# Side-chain edits in a minibinder against an iron-molybdenum cofactor biosynthesis domain

The surface covered by the binder was formed mostly by loops, with exposed hydrophobic side chains lying among charged ones. It belonged to a dinitrogenase iron-molybdenum cofactor biosynthesis domain-containing protein from Syntrophaceae.

Target sequence: MKVAIPMFKDRISPLFSTAPEALLVQTEGGRVCGSWKINLARLSPTERRVKFLGLGIEALFCGGIDEATRRWFERQGIHVEDNRMGNAMEILERHLYASCSERLNET

Starting 64-residue minibinder: NISEKTAEILVLALFRYFFDGIVDEESLEIYESLSDKDKNIVEKELWKLLYKKMKGIRYYFRPQ

This is the structural model for those sequences.
């Protein structure tokens, strides 16, 4: 699974629309396999959305995001986990653990 | 450990950075030096301000 996280340093950016960079994270079986930095500087709002779409992500973990932009991503098949705050990798790993635990309970 | 007055100064600096593109390097450097707990305090206050200013942003406190 590929996910993107708009970043401010090592934390999820408080605001999607002006985040200076993003982290592209590859996960497999609930584990992080790799990550890459993406520069978002000087992109228009449209260029920013298209850049994220071009990454081939399944999910976006972000802070504040306007409703129209969130809906746009979801129409493209990208799940948006908005209103997140804190260390980006800690938040992502917590989410992956919760998903794994839920599936184990379905046996 | 962070005082309420210091937190207010940092909230304003972050708001101006993300909304106006105004870089207050001293304040941003102080913010980056904070513990994660203190950064969370500042960001929670920033979220309250962002919610008031940005109509259409869905804002929630997530359970910890």
């Amino acid at each position: 699974m590929k996910v993107a996280i708009p970043m401010f340093k090592d934390r999820i950016s408080p605001l999607f629309s002006t985040a200076p960079e993003a982290l592209l994270v590859q996960t497999e079986g609930g584990r992080v396999c790799g990550s890459w930095k993406i520069n978002l500087a000087r992109l228009s709002p449209t260029e920013r959305r298209v850049k994220f779409l071009g990454l081939g992500i399944e999910a976006l973990f972000c802070g504040g995001i306007d409703e129209a932009t969130r809906r746009w991503f979801e129409r493209q098949g990208i799940h948006v986990e908005d209103n997140r705050m804190g260390n980006a990798m800690e938040i992502l790993e917590r989410h992956l653990y919760a998903s794994c635990s839920e599936r184990l309970n379905e046996t | 450990n962070i005082s309420e007055k210091t937190a207010e100064i940092l909230v304003l600096a972050l708001f101006r950075y993300f909304f106006d593109g105004i870089v207050d390097e001293e304040s941003l450097e102080i913010y980056e030096s904070l513990s994660d707990k203190d950064k969370n305090i500042v960001e929670k206050e920033l979220w309250k301000l962002l919610y008031k200013k940005m109509k259409g942003i869905r804002y929630y406190f997530r359970p910890q």

At the start, binder helix 1 lay against target F8, P14 and L15, and helix 2 met target F8 and K9. Helix 3 crossed target R11, P14 and M85, while the C-terminal tail reached target D82 and N83.

All structures and changes in binding described here were predicted, and none was measured. Each round edited the reference, meaning the best binder so far, and was judged against it.

## The tail and the charged contacts

In round 1, Y to D at position 60 left the design about as likely to bind, by the model. The tyrosine had only grazed target N83 and the aspartate found no lasting partner, so little seemed to depend on this side chain. The edit was not kept.

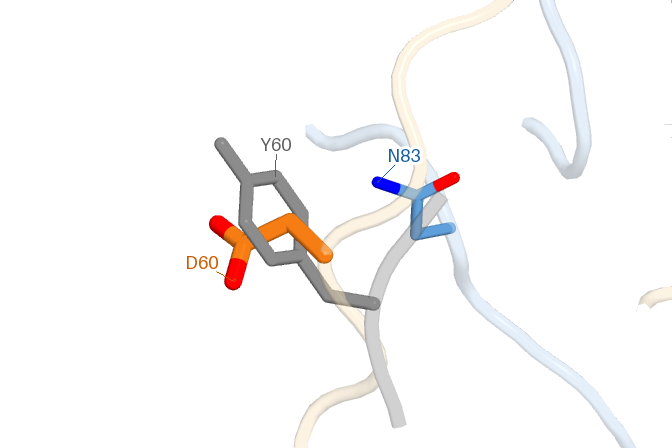
Y to D at position 60 near target N83, with the old side chain in gray, the new one in orange and target residues in blue. Here and below, any dashes link polar atoms that lie close in one sampled model; some don't hold up in repeat predictions, and the text doesn't count them.

Round 2, E to R at position 43, was expected to reduce affinity sharply and was discarded. The glutamate, on helix 3, had formed a salt bridge with target R11 and rested against target M85. The variant could not be placed reliably, plausibly because an attraction had become a repulsion between arginines.

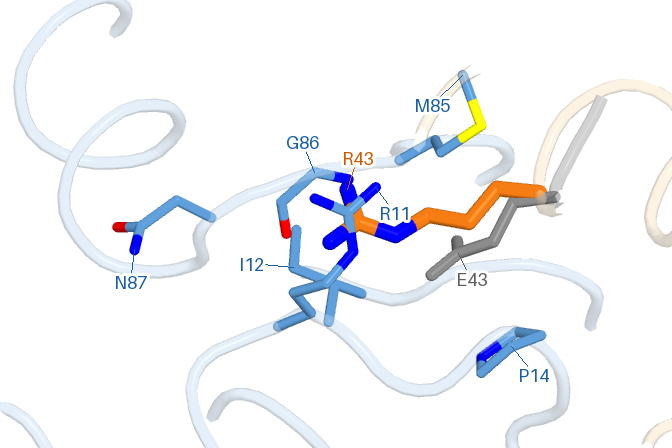
E to R at position 43, with target R11, P14 and M85.

Round 3 combined E to R at position 32, G to L at position 56 and Y to M at position 59, and was far inferior by the score. Binder E32 had touched target K9, whereas binder G56 and Y59 had made little or no contact. No dependable binding arrangement emerged, and the reference stood. A positive charge beside target K9 may have hurt, but that edit was not tested alone.

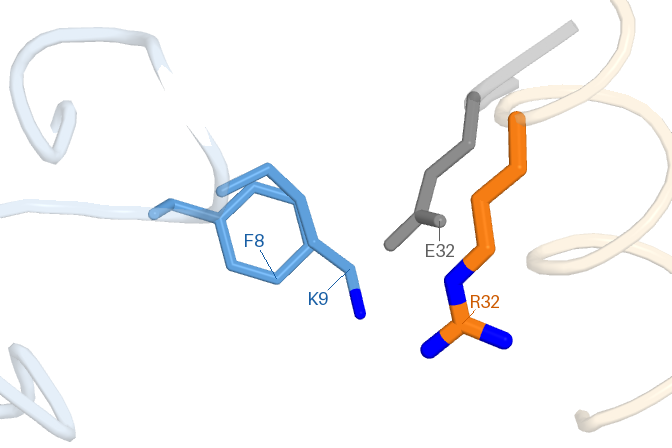
E to R at position 32, beside target F8 and K9.

## The hydrophobic patch and the C terminus

With L to M at position 50, round 4 was more likely to bind, by the model, and became the reference. The leucine on helix 3 had scarcely reached target P14, while methionine settled against both P14 and L15. Its longer, flexible side chain probably closed a gap.

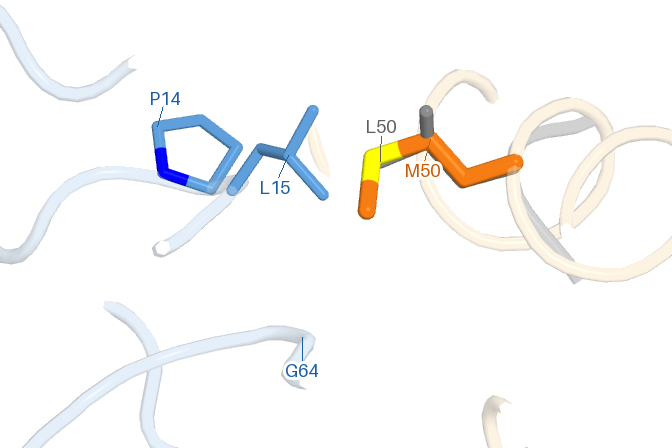
L to M at position 50, with target P14, L15 and G64.

Round 5, Q to N at position 64, was about level by the score and was not adopted. The terminal glutamine's faint contact with target R94 disappeared, and binder E32 gained a salt bridge to target K9, with no evident net effect.

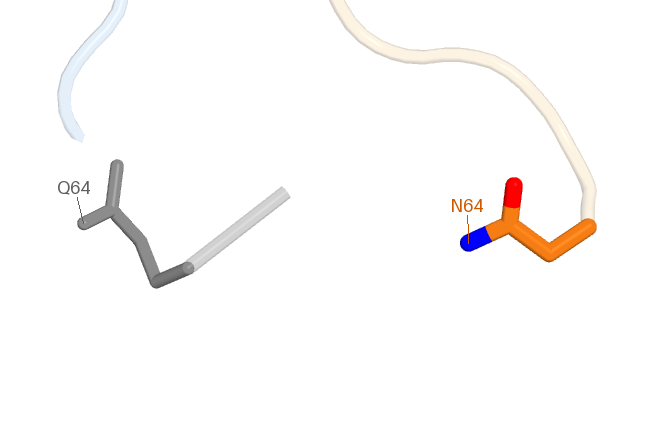
Q to N at position 64 of the binder.

In round 6, L to Y at position 14 made the design far less likely to bind, by the model, and was dropped. The leucine on helix 1 had leaned on target F8, and the variant had no trustworthy placement. A larger ring with a polar hydroxyl may not have fitted there.

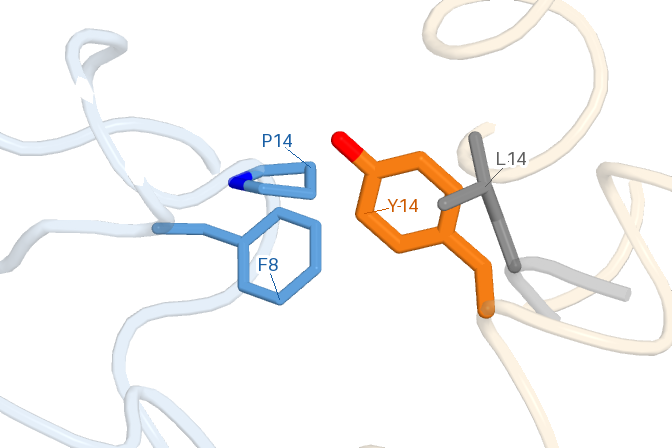
L to Y at position 14, near target F8 and P14.

Round 7, F to V at position 18, was expected to reduce affinity, so phenylalanine stayed. Valine preserved the contacts with target P14 and L15 and the backbone hydrogen bond to target T18, but lost target F8. It was apparently too short to span the patch.

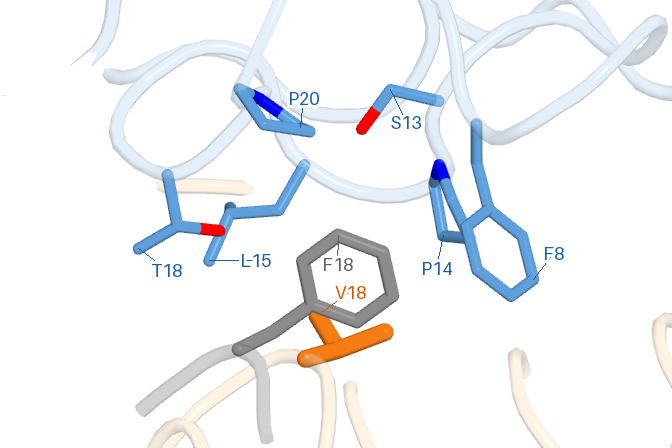
F to V at position 18, among target F8, P14, L15 and T18.

Round 8 brought together F to R at position 18, N to S at position 40 and I to V at position 57; it was far inferior by the score and was set aside. Binder F18 had covered the hydrophobic patch, N40 had hydrogen-bonded to target R11, and I57 had made only glancing contacts. The variant's position on the target was uncertain. A charge in the patch was a plausible cause, though inseparable from the other edits.

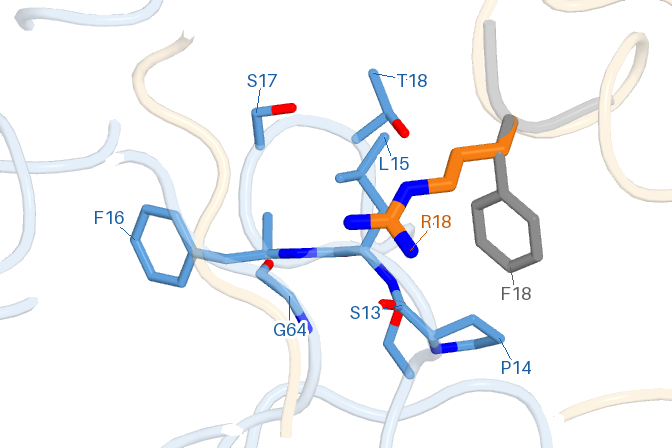
F to R at position 18, with target P14, L15 and T18.

## Around target R11, M85 and F8

For round 9, K to Y at position 39 was expected to reduce affinity greatly, and the reference was retained. The lysine had lain along target R11, but no convincing complex was obtained with tyrosine. A rigid ring may have crowded a space that suited a flexible chain.

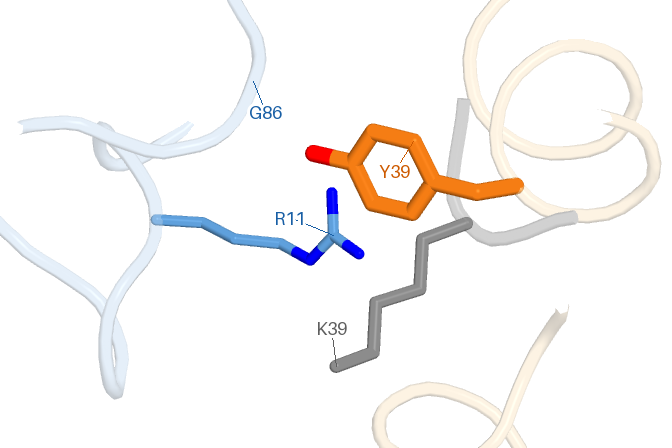
K to Y at position 39, beside target R11 and G86.

Round 10 introduced K to L at position 39, M to G at position 50 and F to H at position 61, giving a design less likely to bind, by the model. Leucine still touched target R11, but glycine gave up target P14 and L15, and histidine left target M85 for a marginal contact with N83. The binder shifted, its E43 meeting target P14 and its G56 losing a backbone hydrogen bond to target E67. Reduced hydrophobic contact was a likely explanation, and none of the edits was kept.

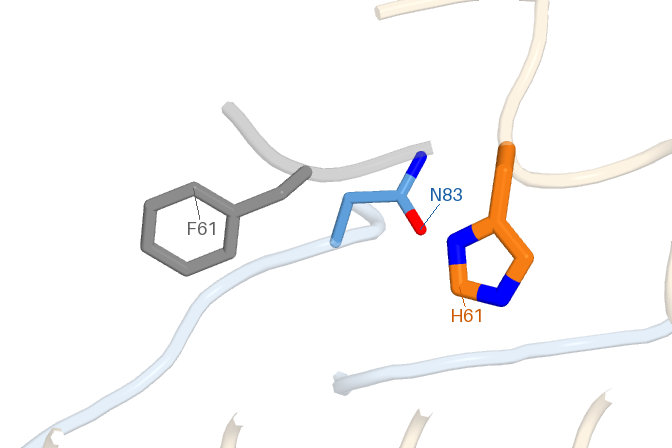
F to H at position 61, near target N83.

Round 11, K to R at position 44, was superior by the score and was carried forward. Both side chains rested on target M85, and the backbone hydrogen bond between binder G56 and target E67 was lost. The contacts did not explain the gain.

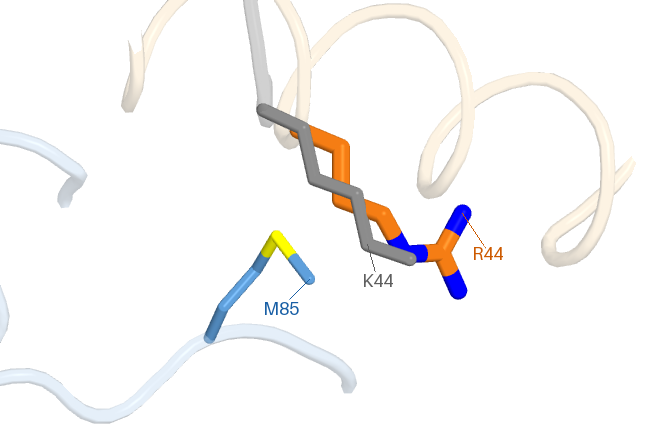
K to R at position 44, with target M85.

In round 12, Y to L at position 17, I to K at position 57 and Y to K at position 60 were together expected to reduce affinity, and were rejected. Binder L17 kept the contact with target F8, although binder L14 lost it. Position 57 stayed free of stable contacts, and K60 gained a backbone hydrogen bond to target N83. Thinner coverage of target F8 may have contributed, but no single cause was established.

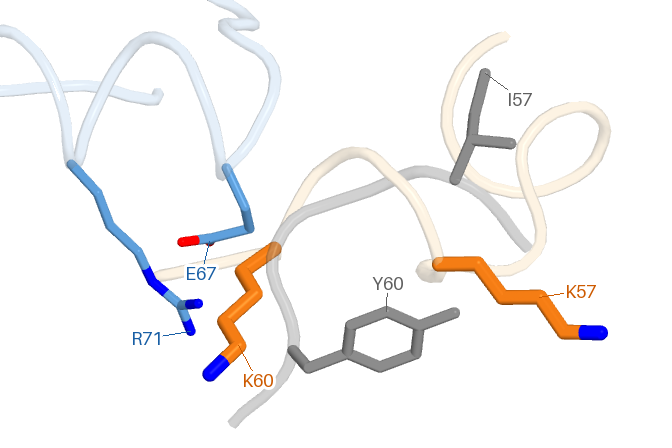
Y to K at position 60 and I to K at position 57, with target E67 and R71.

Round 13 joined E to L at position 32, N to D at position 40 and F to L at position 61; the set was expected to enhance affinity and became the reference. Binder L32 reached target F8 as well as K9, while binder L14 lost F8. Binder D40 turned a hydrogen bond with target R11 into a salt bridge, and both D40 and L61 gained contact with target M85. In the tail, R62 formed hydrogen bonds to the backbone of target D82 and N83, and Q64 to that of M85. Charge pairing, hydrophobic contact and tail anchoring could each have helped.

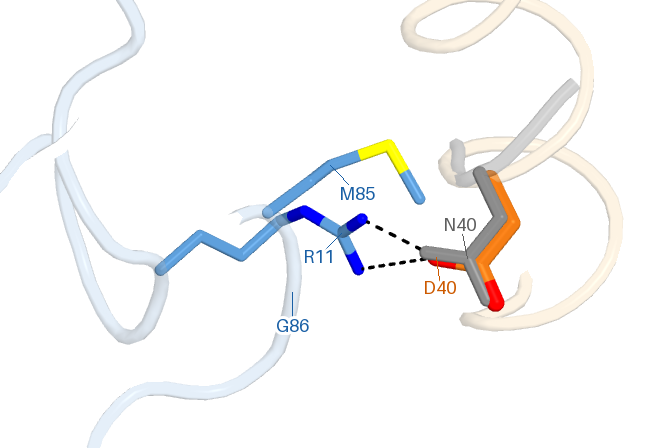
N to D at position 40, with target R11, M85 and G86.

## The tail and the contact at target P14

After R to N at position 58, round 14 was inferior by the score, and arginine was retained. It had formed a salt bridge with target D82 and lain against target R70 despite their like charges. Asparagine held no stable contact, and the hydrogen bonds from binder R62 to target N83 and from binder Q64 to target M85 vanished, suggesting that R58 helped position the tail.

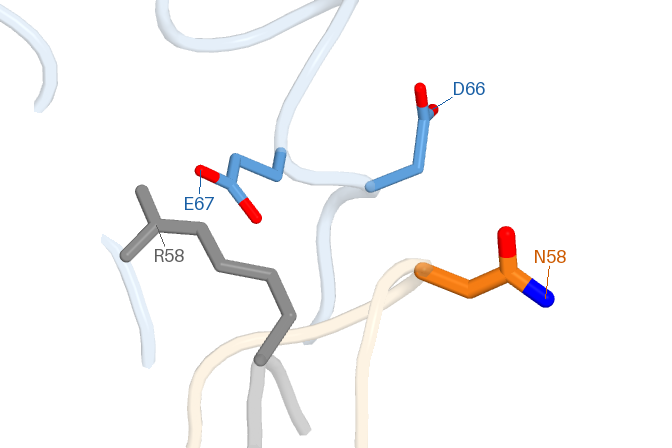
R to N at position 58, with target D66 and E67.

Round 15, Q to A at position 64, was less likely to bind, by the model, and was not kept. Alanine lost the hydrogen bond to the backbone of target M85, and binder R62 lost its bonds to the backbone of target D82 and N83. Glutamine had been replaceable in round 5, so it probably mattered only once the tail was seated.

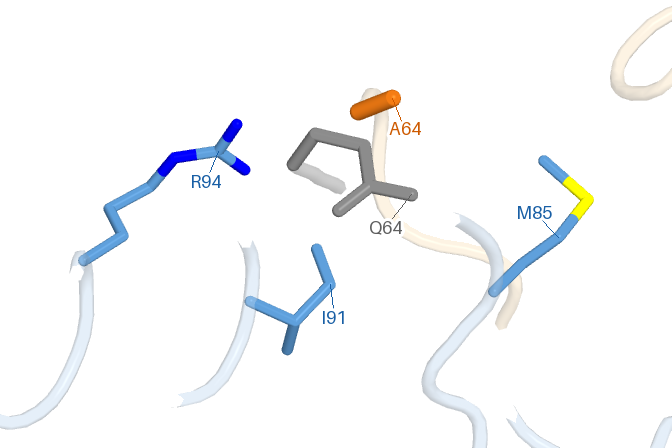
Q to A at position 64, near target M85, I91 and R94.

In round 16, L to K at position 46 was expected to reduce affinity severely, leaving the reference unchanged. The leucine had sat against target P14, and the variant lacked a reliable placement. Burying a charge against the nonpolar proline ring was presumably costly.

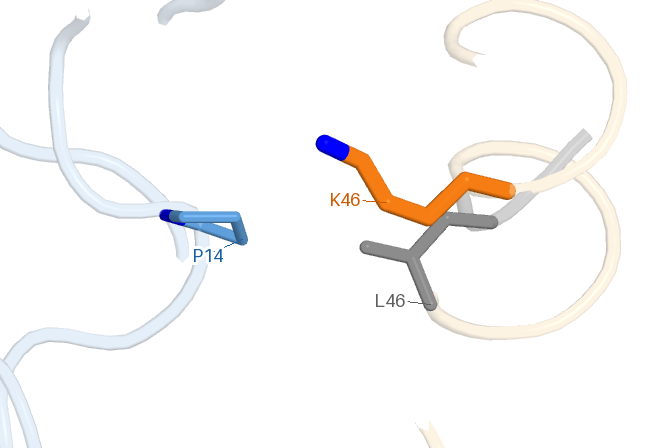
L to K at position 46, beside target P14.

## The whole interface

The best design came from round 13 and was far superior to the start by the score, with a confidently predicted interface. It carried L32, D40, R44, M50 and L61.

Final sequence: NISEKTAEILVLALFRYFFDGIVDEESLEIYLSLSDKDKDIVERELWKLMYKKMKGIRYYLRPQ

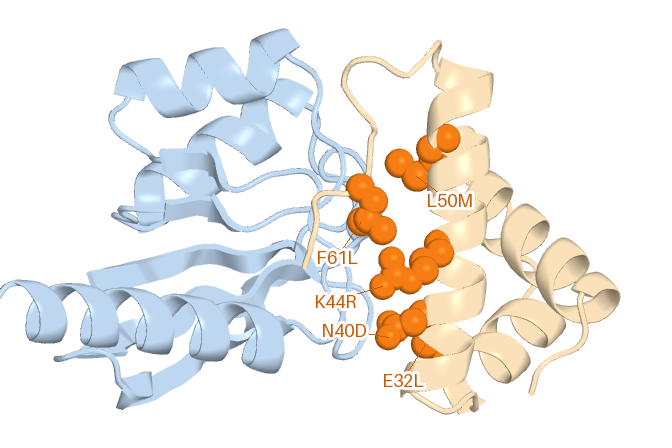
The final complex, with the target in pale blue, the binder in pale orange and side chains that differed from the start as orange spheres.

The predictions favored nonpolar cover over target F8, P14 and L15, with a phenylalanine ring at binder position 18 and leucine at 46. Methionine was preferred at 50, although its contacts did not persist in the final complex. Around target R11 and M85, they favored an acidic residue at binder position 43 and arginine at 44, with L32, D40 and L61 supported only as a set. In the seated tail, the long polar side chains of binder R58, R62 and Q64 engaged target D82 to M85.

The predictions disfavored a positive charge at binder position 43 or 46, tyrosine at 14 or 39, and shorter side chains at 18 or, once the tail was seated, at 58 and 64.